# Nanobody design against a bacterial bleomycin resistance protein

Target, bleomycin resistance protein: MDEHLAPVLRVADADASARWYERLGFVKHWEHRFAPGMPRYVGIARGGMHLHLSEHTGDARPGTLVYLCVRDVDAMAAACGIGEIDDMEWGRDFEVTDPDGNRLRVGTPKTAVTN

Starting nanobody, numbered sequentially along the chain: EVQLVESGGGLVQPGGSLRLSCAASGRIYSINAMAWYRQAPGKGRELVAGILNNYLIDYADSVKGRFTISRDNAKNTLYLQMNSLRPEDTAVYYCVAIQPYTSEDGSVTSGEDEYWGQGTLVTVSS

Predicted structure:
């Protein structure tokens, strides 16, 4: 197994959130619920980027911020309906907020060496 | 492979208490769920209590306030403390471990493995 990081995001409806994260290229890999009516816990991933979506109260804190380093920030901005990307010395990025108030900053870094 | 062995069942009068234990052995992943389910005669299996990632606890409404699920990680043992027992709690109680499948490259893949114990009978009767 390759080691990885999986931030846990607090969500109200993990099915709806998993669908929302498809715009960022995430795919649902598994989910868990002990019985109908119980809170869900869902694993989603895009390549090596992993997130968990938790419906449990008292688990993840609402309003988590995650930075995603991606190869093509322009393609992802277009998929999210973002028309303006912040262009800075260290990279180009934008921010979106999911339906539950979790913030995703998405950026493509620039090299530390100029030309 | 996970193996589960339940113990602690028996006959108890209404209002009494029992403590069920479930010893787990084999490979345990960092993300897992363990639970107690029960099956009364002529009925389907139903959730009693579950614990996810050692922190997130769910109870069926019928047992809230009477039953307490807990886990001893050092012994890999799941417990169910059952207080204020009622005749309708009579059932075979099963320990269940549910773990996501993780591939060797570290990605999380779809599917859940479920491991069930043999069950332990709890009878609540005068």
């Amino acid at each position: 197994m390759d080691e990885h990081l999986a931030p846990v995001l607090r969500v109200a409806d993990a099915d709806a959130s998993a669908r929302w994260y498809e715009r960022l290229g995430f795919v649902k890999h598994w989910e868990h619920r002990f019985a109908p009516g119980m809170p869900r816990y869902v694993g989603i991933a895009r390549g090596g980027m992993h997130l968990h979506l938790s419906e449990h109260t008292g688990d993840a804190r609402p309003g988590t911020l995650v930075y995603l380093c991606v190869r093509d920030v322009d393609a992802m901005a277009a998929a999210c309906g973002i028309g303006e990307i912040d262009d800075m010395e260290w990279g180009r990025d934008f921010e979106v907020t999911d339906p539950d108030g979790n913030r995703l900053r998405v950026g493509t870094p620039k090299t530390a060496v100029t030309n | 492979e996970v193996q589960l062995v339940e113990s602690g069942g028996g006959l108890v009068q209404p209002g009494g208490s029992l403590r069920l234990s479930c010893a787990a052995s084999g490979r345990i992943y960092s993300i897992n769920a363990m639970a107690w389910y029960r099956q009364a005669p002529g009925k389907g299996r139903e959730l009693v209590a579950g614990i996810l990632n050692n922190y997130l606890i769910d109870y069926a409404d019928s047992v809230k306030g009477r039953f307490t699920i807990s886990r001893d990680n050092a012994k890999n043992t799941l417990y169910l403390q059952m207080n204020s027992l009622r005749p309708e709690d009579t059932a075979v109680y099963y320990c269940v471990a549910i773990q996501p499948y993780t591939s060797e490259d570290g990605s999380v893949t779809s599917g859940e493995d479920e491991y069930w114990g043999q069950g332990t009978l709890v009878t609540v009767s005068s």

All structures and binding effects here are predicted by computation, and none comes from an experiment.

## 1. I31E/Y59F/D105G/V108Y

The mutant I31E/Y59F/D105G/V108Y is less likely to bind than the starting nanobody, by the model, and is not kept. Of the original residues, only V108 in CDR3 makes a firm contact, against target H29, while binder Y59 grazes target M38. The mutant cannot be placed reliably on the target, so the loss cannot be traced to any one mutation.

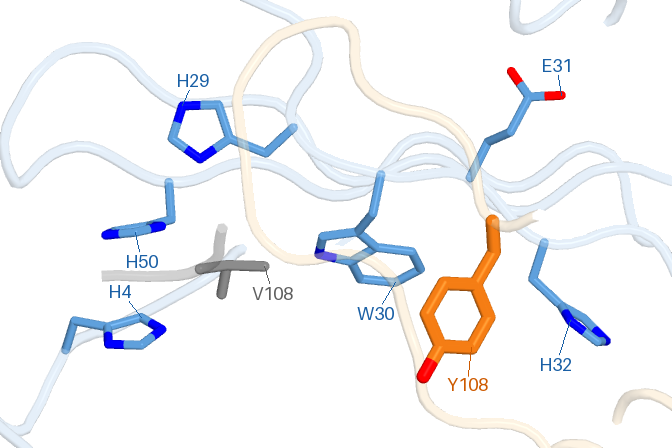
V108Y, with the mutant laid onto the earlier pose, showing the old side chain in gray, the new in orange, and target residues including H29, W30, E31 and H32 in blue. The close-ups each come from a single predicted structure, whose polar contacts are dashed; the discussion ignores those that don't recur across predictions.

## 2. N53F

With N53F in CDR2, predicted binding is improved. The asparagine only brushes target Y41, whereas phenylalanine lies against both W30 and Y41. These aromatic target residues probably suit a broad nonpolar ring better than a small polar amide. Binder V108 also gains a contact with target K28. This mutant becomes the best design so far.

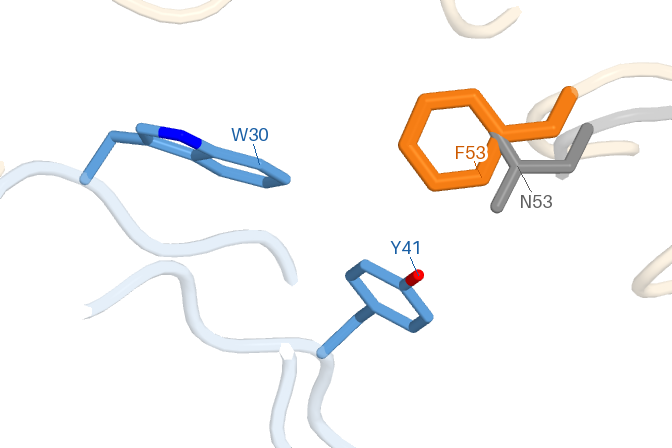
N53F beside target W30 and Y41.

## 3. L56I/V108I

L56I/V108I leaves predicted binding about the same and is not carried forward. In CDR2, isoleucine 56 meets target Y41, H56 and D59 just as leucine does, consistent with their similar size and chemistry. In CDR3, I108 keeps the contact with target K28 and reaches H29 and W30, but the wider contact brings no clear net benefit.

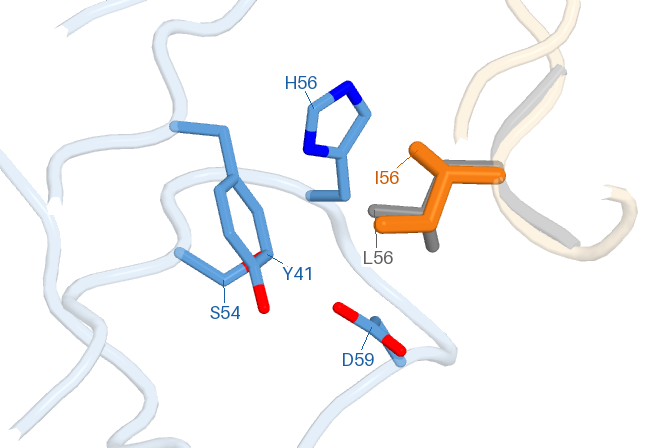
L56I with target Y41, S54, H56 and D59.

## 4. Y101L/T102D

The modelled interaction gets stronger with Y101L/T102D in CDR3. Position 101 only skims target H29 and W30, before and after. T102 has no stable contact, but D102 rests against target H29 and hydrogen-bonds to it, a natural pairing of carboxylate and histidine. Binder S103 also gains packing and a backbone hydrogen bond there.

These gains appear to outweigh the lost contacts of binder F53 with target W30 and binder V108 with target K28, although neither mutation is tested alone. Both join N53F in the best design so far.

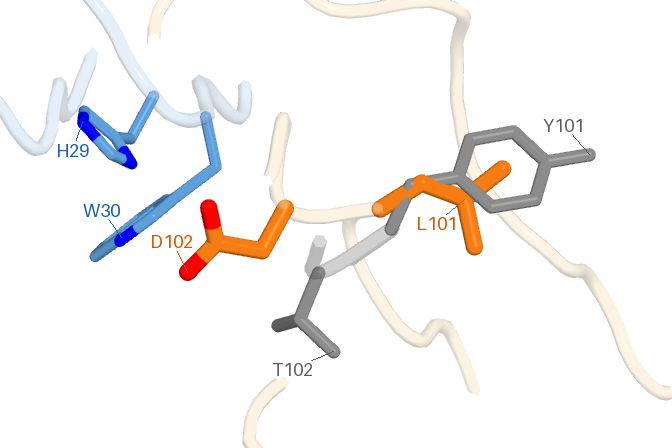
Y101L/T102D near target H29 and W30.

## 5. G106D/T109V

Adding G106D/T109V to CDR3 is expected to make little difference. G106 lightly touches target V27, K28 and H29, while D106 holds no lasting contact. V109 keeps threonine's packing against target W30 and adds K28. The best design so far is retained.

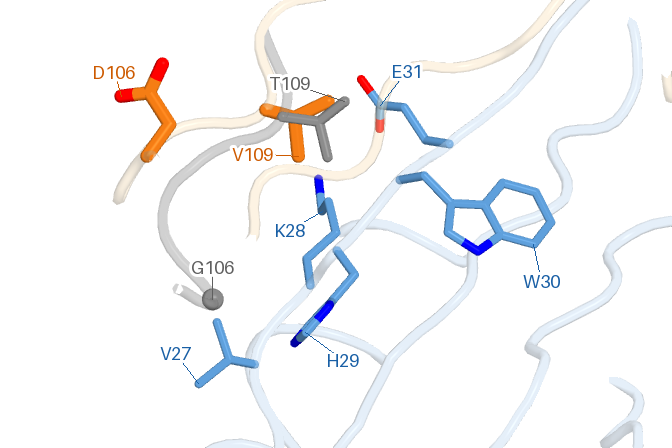
G106D/T109V alongside target residues V27 through E31.

## 6. D58A/D102N/S103T/G106L

Predicted binding is greatly reduced by D58A/D102N/S103T/G106L, and the mutant is dropped. In CDR2, D58 packs against target F34, M38 and P39 and hydrogen-bonds to H56. Alanine cannot form that bond and keeps only faint contacts.

In CDR3, positions 102 and 103 lose their hydrogen bonds to target H29, and T103 engages target W30 instead. L106 gains packing on target H29 and W30, but binder I98 and P100 both lose target H32. Disruption in both loops plausibly explains the size of the drop.

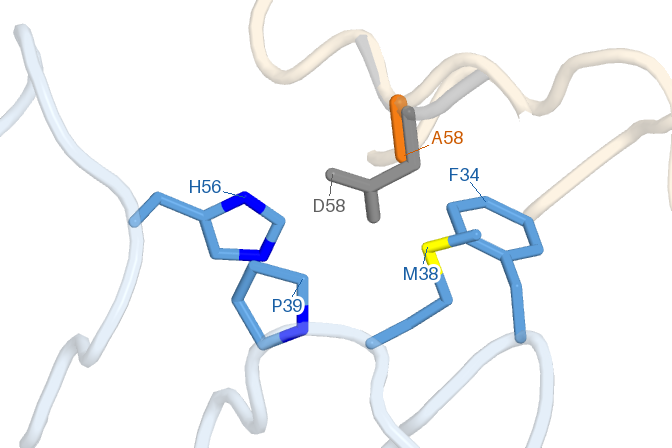
D58A with target F34, M38, P39 and H56.

## 7. D102Y

D102Y is about as likely to bind as the best design so far, by the model, so aspartate stays. Tyrosine preserves the hydrogen bond and packing with target H29 and adds target W30, which binder F53 also regains. This suggests that bonding to the histidine matters more at this CDR3 position than negative charge or extra surface.

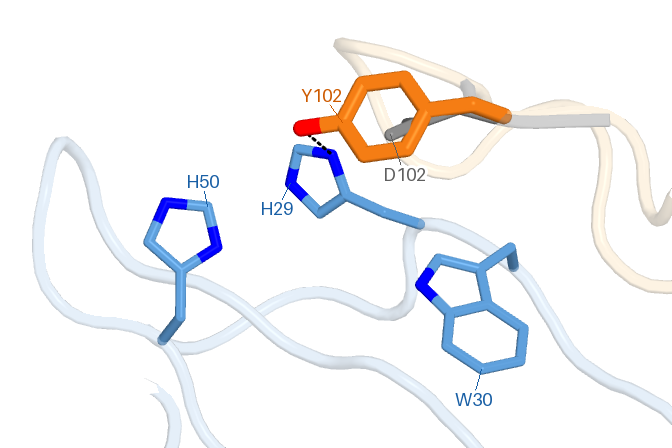
D102Y near target H29, W30 and H50.

## 8. I51A/L56I/D102L/S107R

I51A/L56I/D102L/S107R makes the modelled interaction much weaker and is not kept. The two CDR2 positions retain their contacts, and R107 in CDR3 now lies against target H29. Leucine 102, however, has no polar side-chain group and loses its hold on that histidine, as does one backbone hydrogen bond from binder S103. Those bonds are a likely factor, though shrinking I51 could also alter the support beneath CDR2.

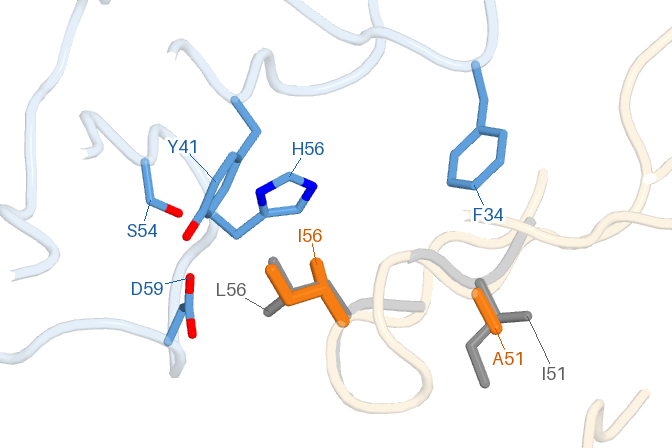
I51A/L56I with target F34, Y41, S54, H56 and D59.

## 9. A35I/L52H/D102T/S103N

The combination A35I/L52H/D102T/S103N is expected to hurt badly and is set aside. Beforehand, A35 in CDR1 and L52 in CDR2 both contact target F34, with the leucine also meeting H32 and Y41. Binder D102 and S103 bond to target H29. The mutant has no dependable binding arrangement, so crowding by I35, added polarity at 52 and broken CDR3 bonds remain only possibilities.

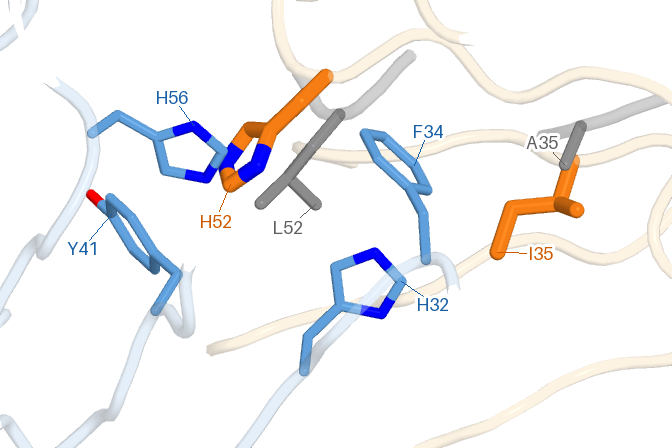
A35I/L52H with target H32, F34, Y41 and H56.

## 10. G50E/L56Y/S103T/G106Y

By the model, G50E/L56Y/S103T/G106Y is far less likely to bind, and the best design so far stands. No convincing complex emerges. G50 in CDR2 sits at the edge of target F34, where glutamate would bring bulk and charge next to a nonpolar ring. The other mutations could disturb the packing of binder L56 on target Y41 or the CDR3 bonds to target H29, and their effects cannot be separated.

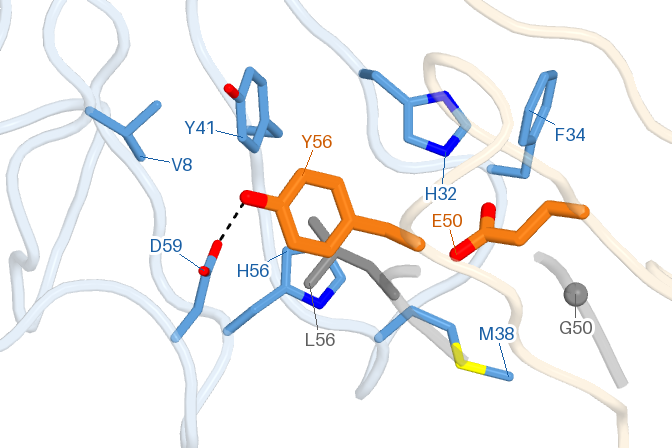
G50E/L56Y among target residues including F34, M38, Y41, H56 and D59.

## 11. A33W/D58Q/Y59L/S107V

With A33W/D58Q/Y59L/S107V, predicted binding is sharply reduced, and none of the mutations is kept. W33 in CDR1 retains alanine's contacts with target H32 and F34 and adds W30 and Y41. Q58 preserves the hydrogen bond to target H56, while binder positions 59 and 107 remain marginal.

Elsewhere, binder L52 and P100 lose target H32, and binder I98 loses target F34. The tryptophan may gain its contacts by displacing its neighbours, although this mutant does not isolate it.

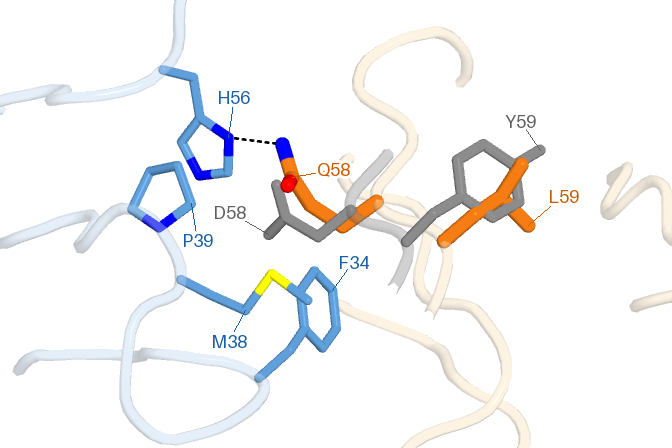
D58Q/Y59L beside target F34, M38, P39 and H56.

## 12. L56I/D102E/T109P/E112P

The modelled interaction gets weaker with L56I/D102E/T109P/E112P, so it is not adopted. I56 again matches leucine's contacts, which points toward the CDR3 mutations. E102 packs against target W30 but lacks aspartate's bond to H29. P109 loses the packing on target W30, and P112 loses the hydrogen bond to target H32. Proline may also restrict the shape of the loop.

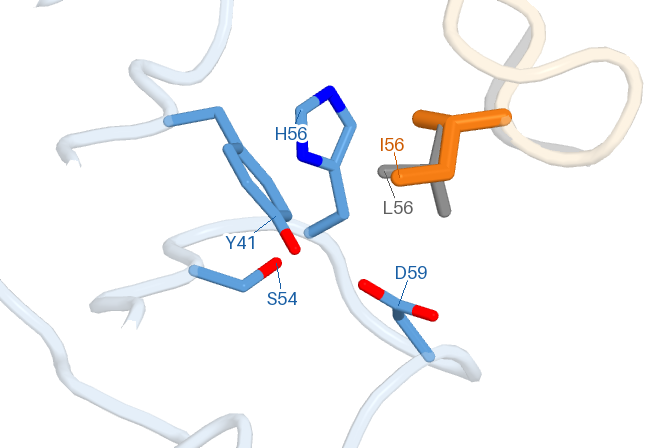
L56I next to target Y41, S54, H56 and D59.

## 13. L52F/D58F

L52F/D58F in CDR2 is expected to hurt and is not carried forward. F52 keeps leucine's partners and adds target W30. F58 retains only target M38, giving up F34, P39 and the hydrogen bond to H56. In the nanobody framework, Y37 loses its bond to the backbone of target F34, and L47 loses target A35. The two rings seem to spoil the fit around this target loop.

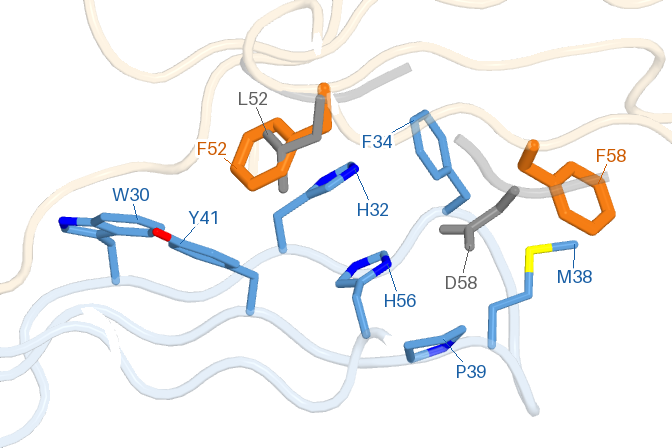
L52F/D58F with target W30, H32, F34, M38, P39, Y41 and H56.

## 14. A33L/G50P/L56F/E112D

A33L/G50P/L56F/E112D is much less likely to bind, by the model, and is discarded. Its position on the target is uncertain, leaving no new contacts to interpret. Binder A33 and G50 originally lie by target F34, where larger residues may not fit. F56 adds bulk by target Y41, and D112 shortens the side chain that bonds to target H32. Any of these could contribute.

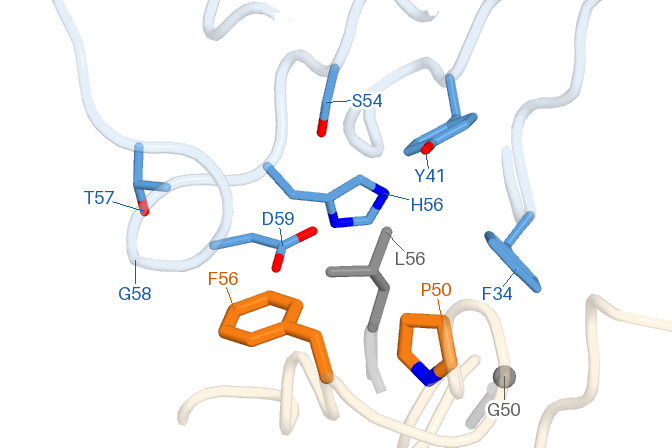
G50P/L56F near target residues including F34, Y41, H56 and D59.

## 15. Y55R/P100I/G106D/T109V

For Y55R/P100I/G106D/T109V, predicted binding is improved, making this the best design so far. Position 55 in CDR2 has no stable target contact as either residue. In CDR3, I100 packs on target W30 and H32 as proline does. D106 now contacts target V27 and hydrogen-bonds to H29, while position 109 shifts from target W30 to K28. Binder S110 takes over from S103 in pairing backbone to backbone with target H29.

G106D/T109V alone is neutral in mutant 5, so the gain appears to need Y55R, P100I or both. One possibility is that replacing proline frees CDR3 to settle along the target strand.

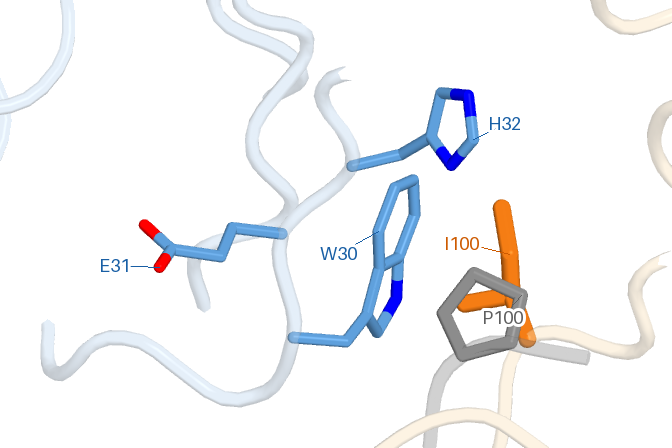
P100I beside target W30, E31 and H32.

## 16. I98V/S110Y

I98V/S110Y in CDR3 weakens the modelled interaction and is not kept. I98 packs against target H32 and F34, which the shorter valine apparently cannot reach. Y110 loses serine's backbone hydrogen bond with target H29, perhaps because its bulk shifts the loop. Binder E112 also loses its bond to target H32, and new packing by binder A33 and D102 does not compensate.

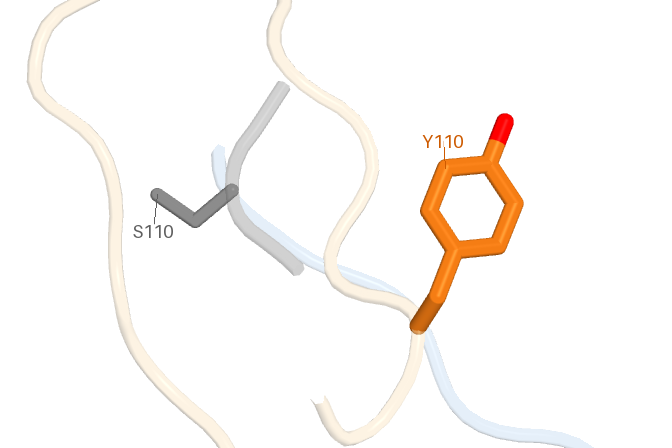
S110Y, with the old binder laid onto the new pose and no target residue close enough to be drawn.

## 17. I98L/E112Y

Predicted binding is reduced with I98L/E112Y in CDR3, leaving the best design so far in place. L98 only grazes target H32 and loses F34, suggesting that isoleucine's branching matters as well as its size. Y112 lacks glutamate's hydrogen bond to target H32. Either loss could explain the result, despite an added bond from binder S110 to the backbone of target H29.

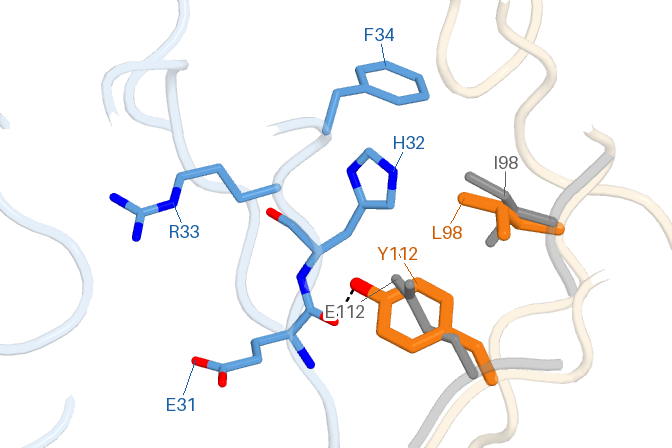
I98L/E112Y with target E31, H32, R33 and F34.

## The final design and what the target wants

Mutant 15 is the best overall. It carries N53F/Y55R/P100I/Y101L/T102D/G106D/T109V, has a confidently predicted interface, and is far more likely to bind than the starting nanobody, by the model.

Final sequence: EVQLVESGGGLVQPGGSLRLSCAASGRIYSINAMAWYRQAPGKGRELVAGILFNRLIDYADSVKGRFTISRDNAKNTLYLQMNSLRPEDTAVYYCVAIQILDSEDDSVVSGEDEYWGQGTLVTVSS

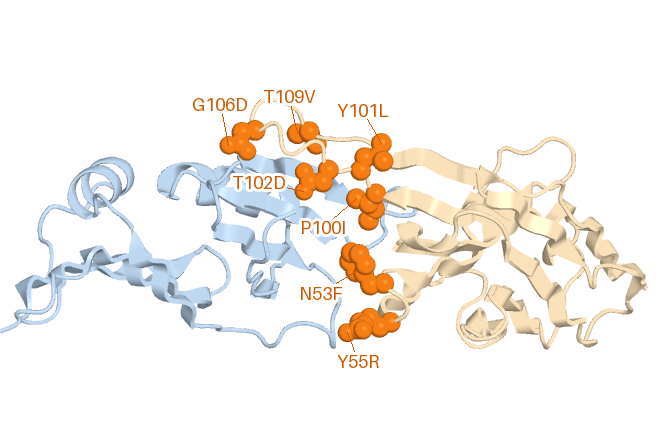
The whole final complex, with the target pale blue, the binder pale orange, and side chains that differ from the start as orange spheres.

The predictions favor a close, largely nonpolar fit around target H32, F34, M38 and Y41. The binder supplies small residues at A33, A35 and G50, aliphatic side chains at L47, L52 and I98, and a hydrogen bond from Y37 to the target backbone. Position 56 appears to accept leucine or isoleucine. Phenylalanine at 53, against target Y41, is the only mutation predicted to help when tested alone.

Around this core, the predictions favor hydrogen bonds to the target's histidines: binder D58 to H56, binder E112 to H32, and binder D102, D106 and the S110 backbone to H29. Tyrosine also serves at 102 in the design where it is tested. Nonpolar I100 and V109 complete the binder's packing along the target strand.

The predictions argue against crowding target F34, replacing binder I98, or removing the polar partners of the histidines, although this evidence comes from combined mutations. Added contacts alone are a poor guide, particularly when they displace existing packing or hydrogen bonds.